# Design review: a minibinder against endoribonuclease YbeY

A phenylalanine on one of the target's helices lay at the center of the site, with side chains from two binder helices gathered around its ring. The target was endoribonuclease YbeY from Myxococcota, possibly one domain of the full protein, and the binder was a 70-residue, three-helix miniprotein. All structures and binding changes described here were computed, and none was checked by experiment.

Target sequence: MHANPKIHVCDSLRRHIAPATLRALSRRIRRAAARLHIDDEALATLGVRIVDDREMAALHLRFMGESGPTDVLSFAGEFTGEGPSLGDLAIDWQAVQRQAPVKSPAGFLDEATLLAVHGLAHLLGHDHRDAAEGRRMHQQERRVLRALGVADQPRPYARRLLRSPEDREPEPKQEQESAHD

Starting binder: MSEPKDMREVIARASAIAQRILRGEEPDVEETREALRELRRAIIRGPGSPLEEERFELARILQKYLERAA

Computed backbone of the complex, before any changes:
């Protein structure tokens, strides 16, 4: 009944990522989406592309106006005449390989899963009009990663959230569990 | 036709809007937004490399226009 999202892979990486890894990542994205309350109709509108550093740098510059690669980009969808669109994710596989704490196919899958969950949370949080809702989505993101068996690592947070100029500085985004509730 | 649309059709639509922008016309904002979304999706979901200069140049033109029109 539920279809896993199709994952597109840039030409330079096509022969370097096992199809089983892509299928596993796709299943994890669907499971993450369900836990983030993204229904199957919305998930069907999601585009996912695995890219190398060169493609990521091009996407980052041409669509976001910023230089250099980053590990994940999210392009928020908009409401259209055909209904809402969730958007698109680009995940830099070379960043996955550099950032994964475990340098193995399973470790790369876990890191890619982490980046995909970050990207999904950004797509959902970008539609929110206040910071409190953004914080709730990040808490949800951490719960999702735990449920998938992927450790949530502390990270510099600002780069993956930016589609508004207000980005980055605030601060306690990396941990945000200082209090509770 | 299947989704996404034919890449040539997507590029032609974006190019027509870009030409109007470059001539100083003011194409419909929603139409421009839709063309940009289709172009981006075609790049993300296409078999080729998103490094093709023309596709990225079209995206830049449309995006700059939308930023001005907002």

That phenylalanine, target F63, was surrounded by binder L36, R40 and I43 from helix 2 and F56 and A59 from helix 3. The end of helix 2 and the following loop made backbone hydrogen bonds to target H8 and R49. Each trial was built on and compared with the best design so far, called the template.

## Trial 1: S49→A

The loop substitution S49→A left the binder's predicted hold neither tighter nor looser. The serine had only grazed target R49 and E55, and alanine made no lasting contact. The pose shifted, and binder G48 lost its backbone hydrogen bond to target R49, which suggested that this bond was dispensable. The template was unchanged.

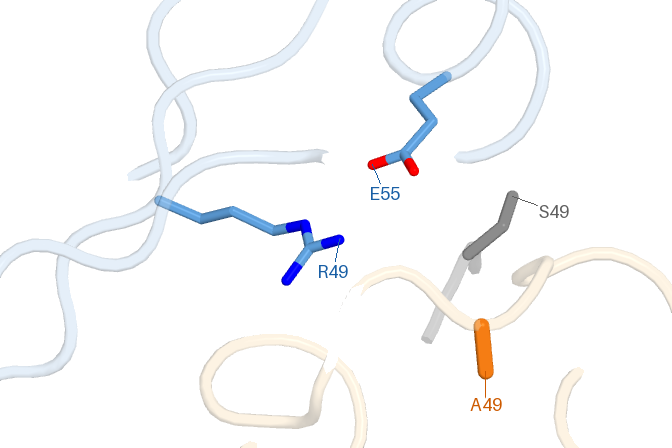
S49→A beside target R49 and E55, with the old side chain gray, the new one orange and target residues blue. Throughout, dashed lines are the polar contacts of just the one model drawn; the description keeps to bonds found in a majority of the models.

## Trial 2: L51→I

With L51→I, in the same loop, the modelled interaction was undisturbed. Leucine had rested against target R54 and E55, whereas isoleucine found no steady partner in a shifted pose. That packing apparently contributed little at this stage. The substitution was not kept.

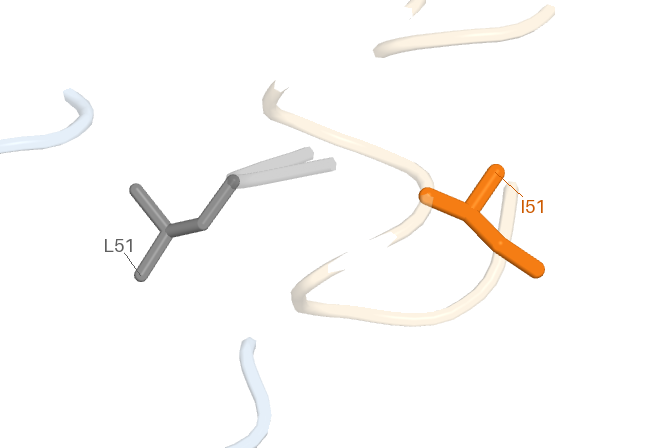
L51→I, with the old binder laid onto the new pose and no target residue near enough to draw.

## Trial 3: I44→R/P47→Q

Next to the template, the I44→R/P47→Q variant was predicted to bind worse. Binder I44, on helix 2, had nestled against target L59, F75 and D88, while loop residue P47 hardly reached the target. The variant could not be placed reliably and was dropped. A charge in a largely nonpolar patch was a plausible cause, although neither substitution was tested alone.

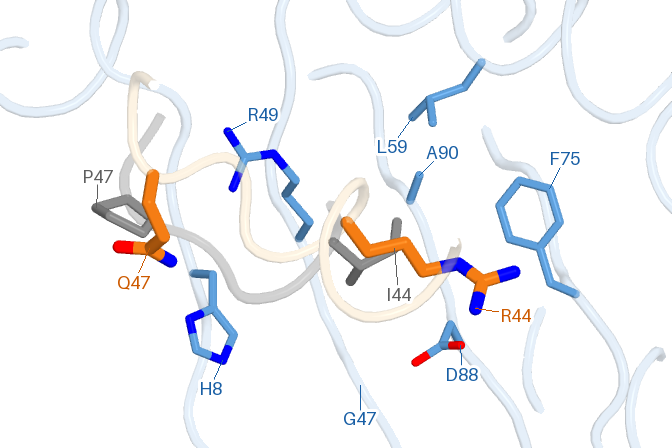
I44→R/P47→Q laid onto the earlier pose, near target R49, L59, F75 and D88.

## Trial 4: R33→W/R40→K/I44→M/G46→Q

The R33→W/R40→K/I44→M/G46→Q variant's predicted affinity decreased. Binder R33 had no stable contact, but R40 had lain against target F63 and F75, and the backbones of binder I44 and G46 had bonded to target R49. With several interface positions altered and no dependable pose, the loss could not be assigned to any one. The template stayed.

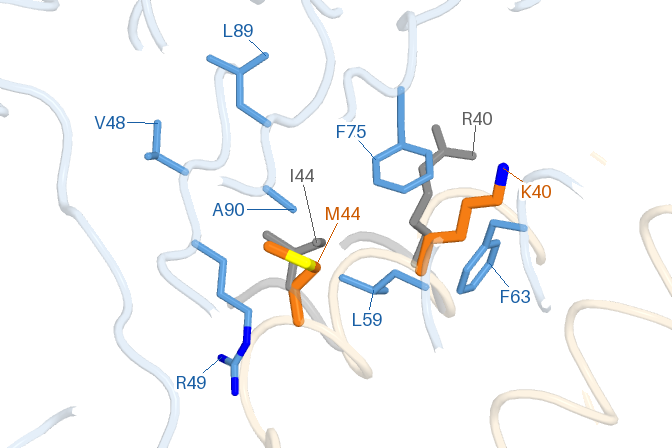
I44→M and R40→K laid onto the earlier pose, near target R49, L59, F63 and F75.

## Trial 5: I43→M

Changing helix 2 by I43→M loosened the predicted hold. Isoleucine had packed against target F63, and the variant gave no trustworthy pose. A longer, more flexible side chain may have fitted beside the ring less well than a compact, branched one. Isoleucine was retained.

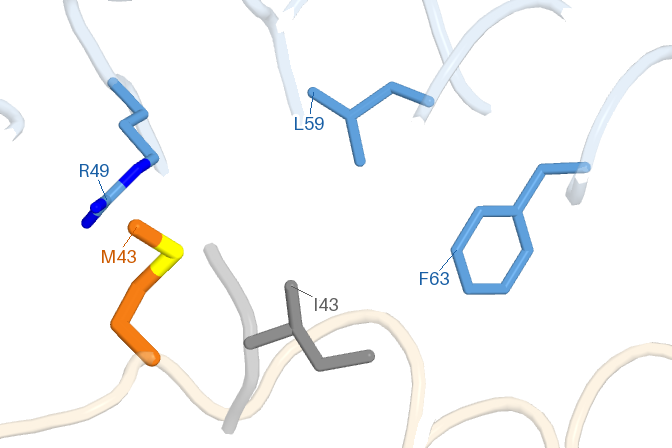
I43→M laid onto the earlier pose, with target R49, L59 and F63.

## Trial 6: E53→W

After E53→W, on helix 3, the computed interaction was about as strong as before. Glutamate had only brushed target R62, while tryptophan leaned on target R54. As the pose shifted, binder R41 gained a salt bridge to target D88, but binder G48 and P50 lost contacts. Gains and losses may have cancelled, and the substitution was not adopted.

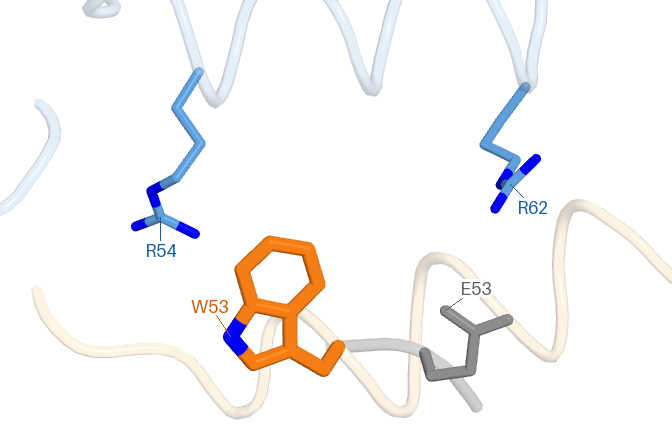
E53→W with target R54 and R62.

## Trial 7: P50→S/Q63→R

Compared with the template, the P50→S/Q63→R variant was predicted to bind far better. On helix 3, binder Q63 had hydrogen-bonded to the backbone of target F63. Arginine bonded instead to the backbone of target R62 and packed against target F63 and M64. In the loop, serine gave up proline's contact with target E55, and elsewhere binder R41 reached target T45 and D88.

Arginine's long chain and polar tip probably suited a spot offering both nonpolar surface and a backbone carbonyl, but its share could not be separated from serine's. The variant became the template.

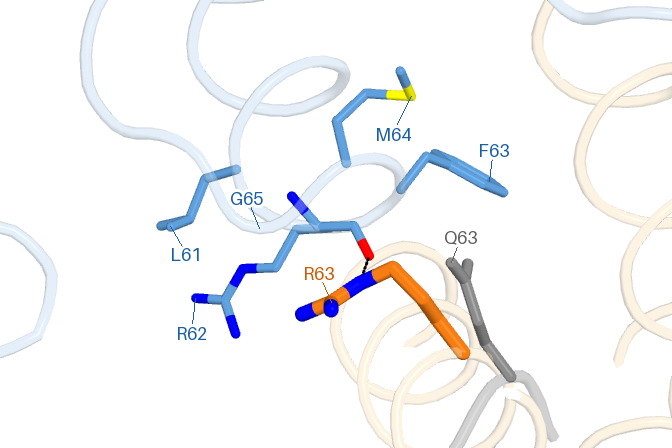
Q63→R with target L61, R62, F63, M64 and G65.

## Trial 8: K5→A

The K5→A variant's predicted affinity was maintained. Neither side chain at this helix 1 position engaged the target. Binder R41 lost its bonds to target T45 and D88 at no evident cost, hinting that they were not essential. The template kept its lysine.

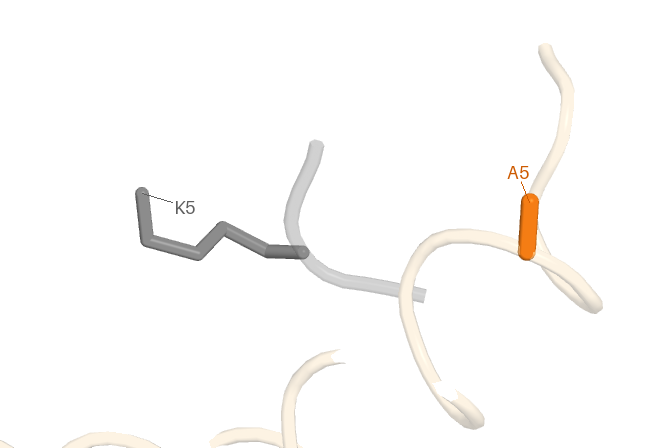
K5→A, with the old binder laid onto the new pose and no target residue within drawing range.

## Trial 9: F56→L

The helix 3 substitution F56→L tightened the predicted hold. Phenylalanine had touched target A58, L59, R62 and F63, while leucine kept only target R62. Binder L51, however, now settled against target E55 and L59. The smaller side chain may have let the neighboring loop sit better, more than repaying the lost contacts. This variant became the template.

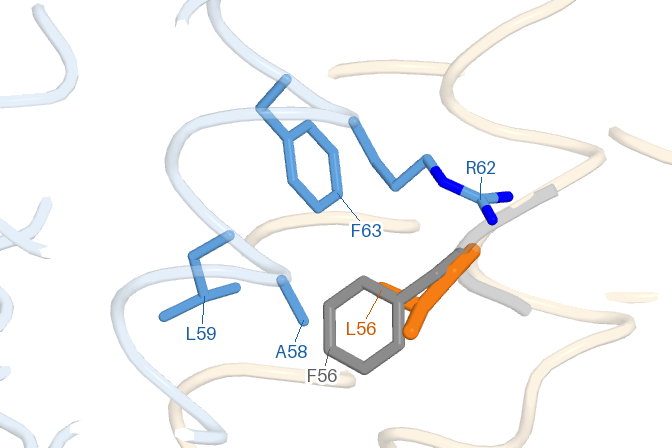
F56→L with target A58, L59, R62 and F63.

## Trial 10: P47→R/A59→F

Due to P47→R/A59→F, the modelled interaction was severely undermined. Binder A59 had sat directly against target F63, whereas binder P47 had only skimmed target R49. No reliable pose emerged. A bulky ring in alanine's place probably crowded target F63, though losing the loop's rigid proline could also have mattered. Both substitutions were discarded.

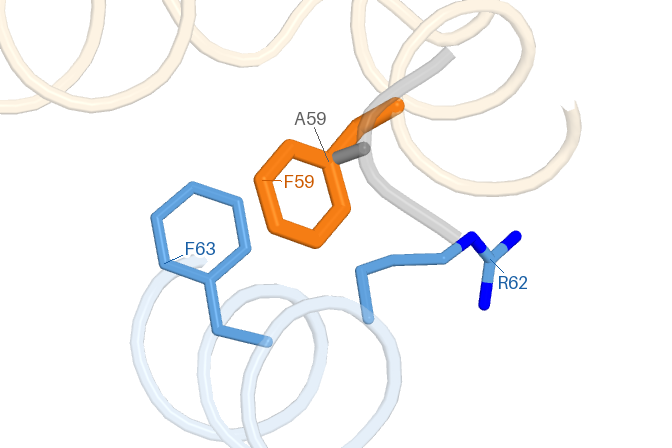
A59→F with target R62 and F63.

## Trial 11: R45→Y

Next to the template, the R45→Y variant was expected to bind far worse. At the end of helix 2, arginine had packed against target H8, hydrogen-bonded to the backbone of target T45 and formed a salt bridge with target D88. The variant's placement was uncertain, but tyrosine lacks the charge and multiple hydrogen-bond donors that this network seemed to need. Arginine stayed.

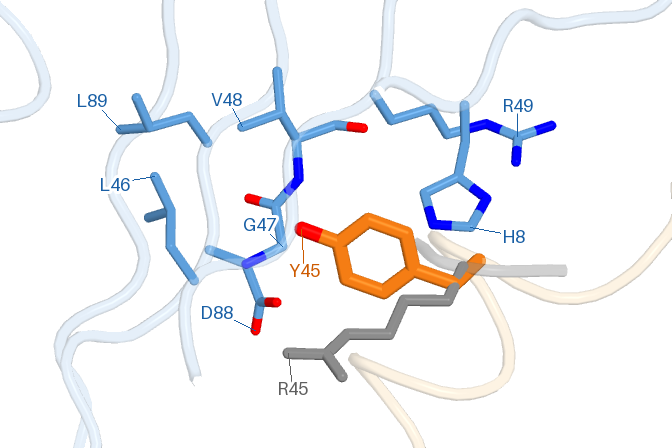
R45→Y laid onto the earlier pose, near target H8, G47, R49 and D88.

## Trial 12: I43→V

The I43→V variant's computed affinity held steady. Valine made only glancing contact with target F63, and binder I44 slipped off target L59. Taken with the methionine result, this suggested that the position tolerated a shorter branched side chain more readily than a longer, unbranched one. The template was unchanged.

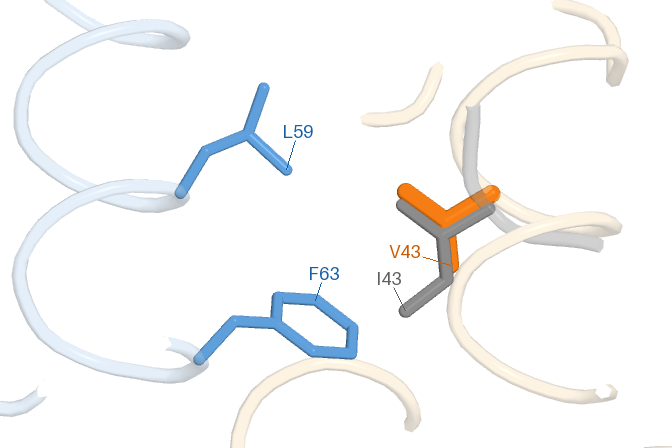
I43→V with target L59 and F63.

## Trial 13: I11→L/R45→G/L56→F/R63→Q

The combination I11→L/R45→G/L56→F/R63→Q made the predicted hold much looser. Binder I11, on helix 1, lay away from the interface. The other substitutions removed an arginine that paired with target D88 and reversed two changes adopted earlier. Any of them could have contributed, and there was no credible pose to distinguish them. None was kept.

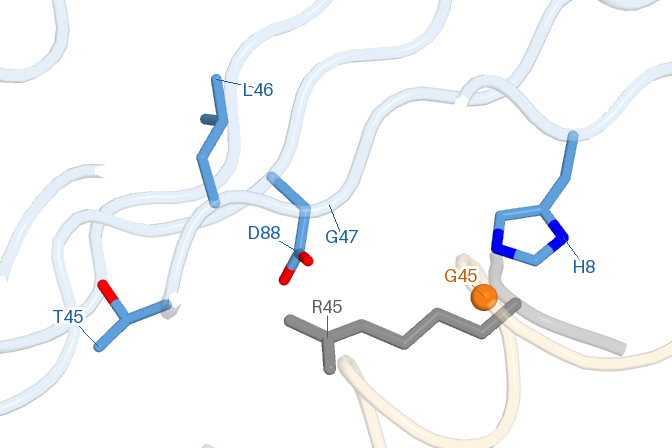
R45→G with target H8, T45, L46, G47 and D88.

## Trial 14: R40→I/R63→W

Owing to R40→I/R63→W, the predicted interaction was greatly weakened. Isoleucine still met target F75 but lost arginine's packing with target F63 and its salt bridge to target D88. Tryptophan lay against target F63 and F75, without the bond to the backbone of target R62. The pose moved, parting binder R37 from target E78. Nonpolar packing apparently could not replace these polar contacts, though neither substitution was isolated. The pair was rejected.

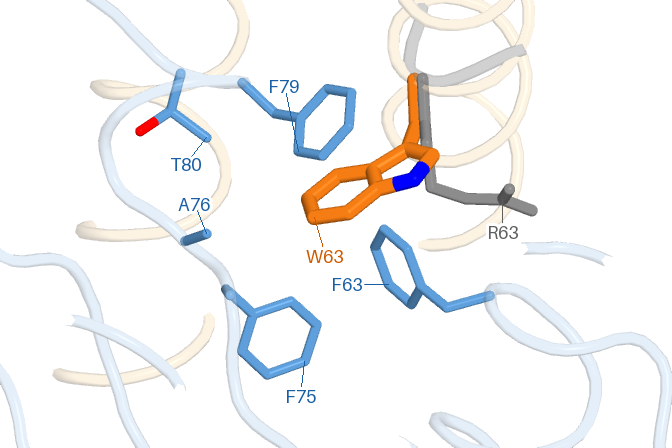
R63→W, with the old binder laid onto the new pose, near target F63, F75, A76 and F79.

## Trial 15: R33→K

Beside the template, the R33→K variant was predicted to bind equally well. This helix 2 arginine had scarcely reached target E78, and lysine kept the charge without a steady contact, as suited a peripheral position. The substitution was not carried forward.

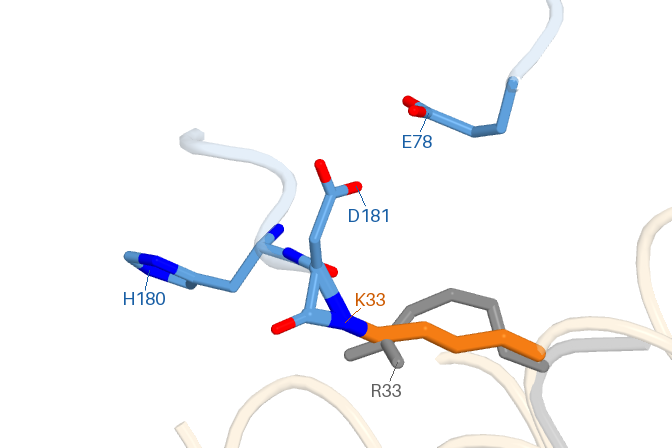
R33→K with target E78, H180 and D181.

## Trial 16: E57→Y

The E57→Y variant's predicted affinity fell. In the template, this helix 3 glutamate formed a salt bridge with target R62, whereas tyrosine made no lasting contact. Losing the charge pair was the likely cost, and glutamate was retained.

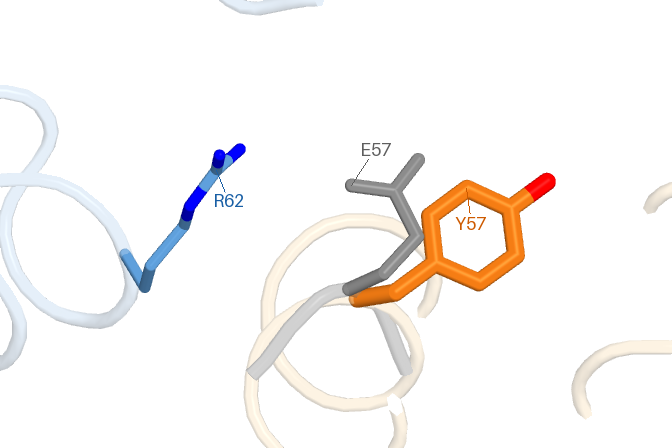
E57→Y with target R62.

## Trial 17: E57→W

The change E57→W left the computed hold far looser. Tryptophan also forfeited the salt bridge to target R62, and this time binder E53 lost its own bridge to that residue, while the positive charge of binder R60 came close to it. The wider electrostatic disruption may explain why it fared worse than tyrosine. The template stayed.

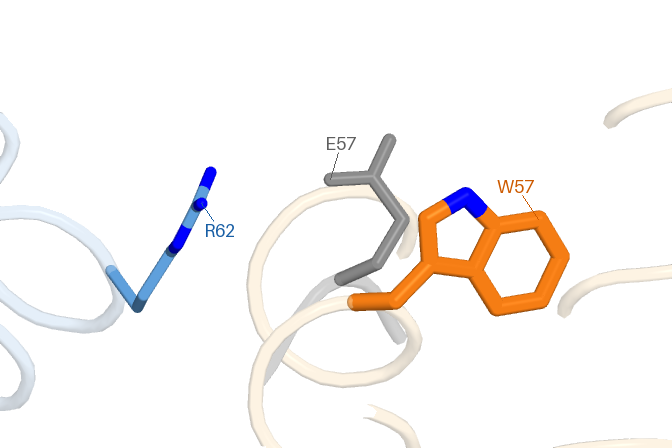
E57→W with target R62.

## Trial 18: D6→R/L36→F/I43→V/R60→E

Due to D6→R/L36→F/I43→V/R60→E, the predicted interaction was reinforced. On helix 3, binder E60 kept arginine's packing against target R62 and added a salt bridge. Binder F36 and V43 both lay against target F63, and the valine's backbone bonded to target R49. Binder R6, on helix 1, made no steady contact. The charge reversal beside target R62 was an attractive explanation, but it was never tested alone. All four substitutions were adopted.

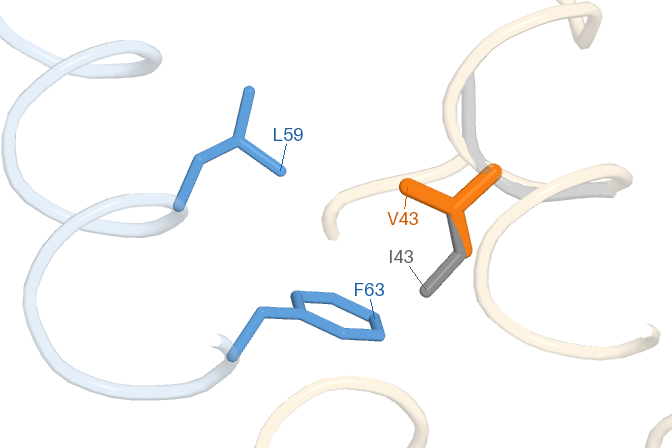
I43→V with target L59 and F63.

## The resulting design: D6→R/L36→F/I43→V/P50→S/F56→L/R60→E/Q63→R

The best design overall combined the substitutions of trials 7, 9 and 18. It was predicted to bind far better than the starting binder, and its interface was modelled with confidence.

Final binder: MSEPKRMREVIARASAIAQRILRGEEPDVEETREAFRELRRAVIRGPGSSLEEERLELAEILRKYLERAA

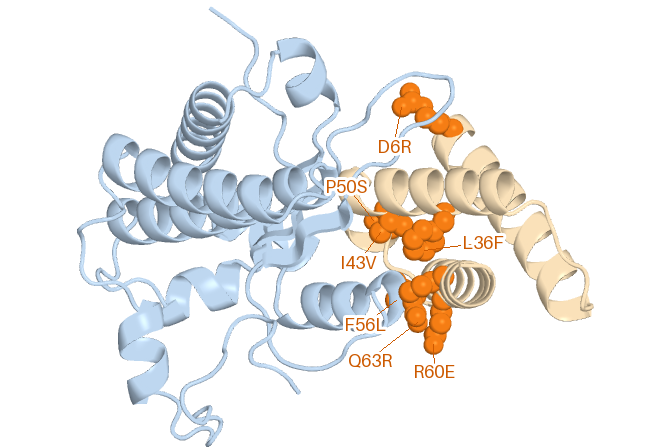
The whole final complex, with the target pale blue, the binder pale orange and side chains that differ from the start as orange spheres.

## What this target wants from a binder

The predictions favored a close-fitting collar around target F63, formed by binder F36, L39, R40, V43, A59 and R63. Binder position 43 suited isoleucine or valine over methionine, and nearby position 56 did better with leucine than phenylalanine. A small residue at position 59 looked safest, although bulk there was tried only in a pair.

Around this core, the models favored complementary charges and hydrogen bonds. Binder R45 paired with target D88 and binder R37 with target E78, while binder R40 and R63 combined packing with bonds to the target's backbone. Binder I44 supplied nonpolar contact with target F75, and the backbone at binder positions 43, 44 and 46 held target R49. Target R62 was best met by glutamates at binder positions 53, 57 and 60, although the E57 bridge was not among the final model's contacts.

The predictions argued against aromatic replacements for binder R45 or E57 and, from combined substitutions only, against a charge at position 44 or nonpolar residues at positions 40 and 63. Binder positions 5, 33, 49 and 51 tolerated the single substitutions tried, with no predicted gain.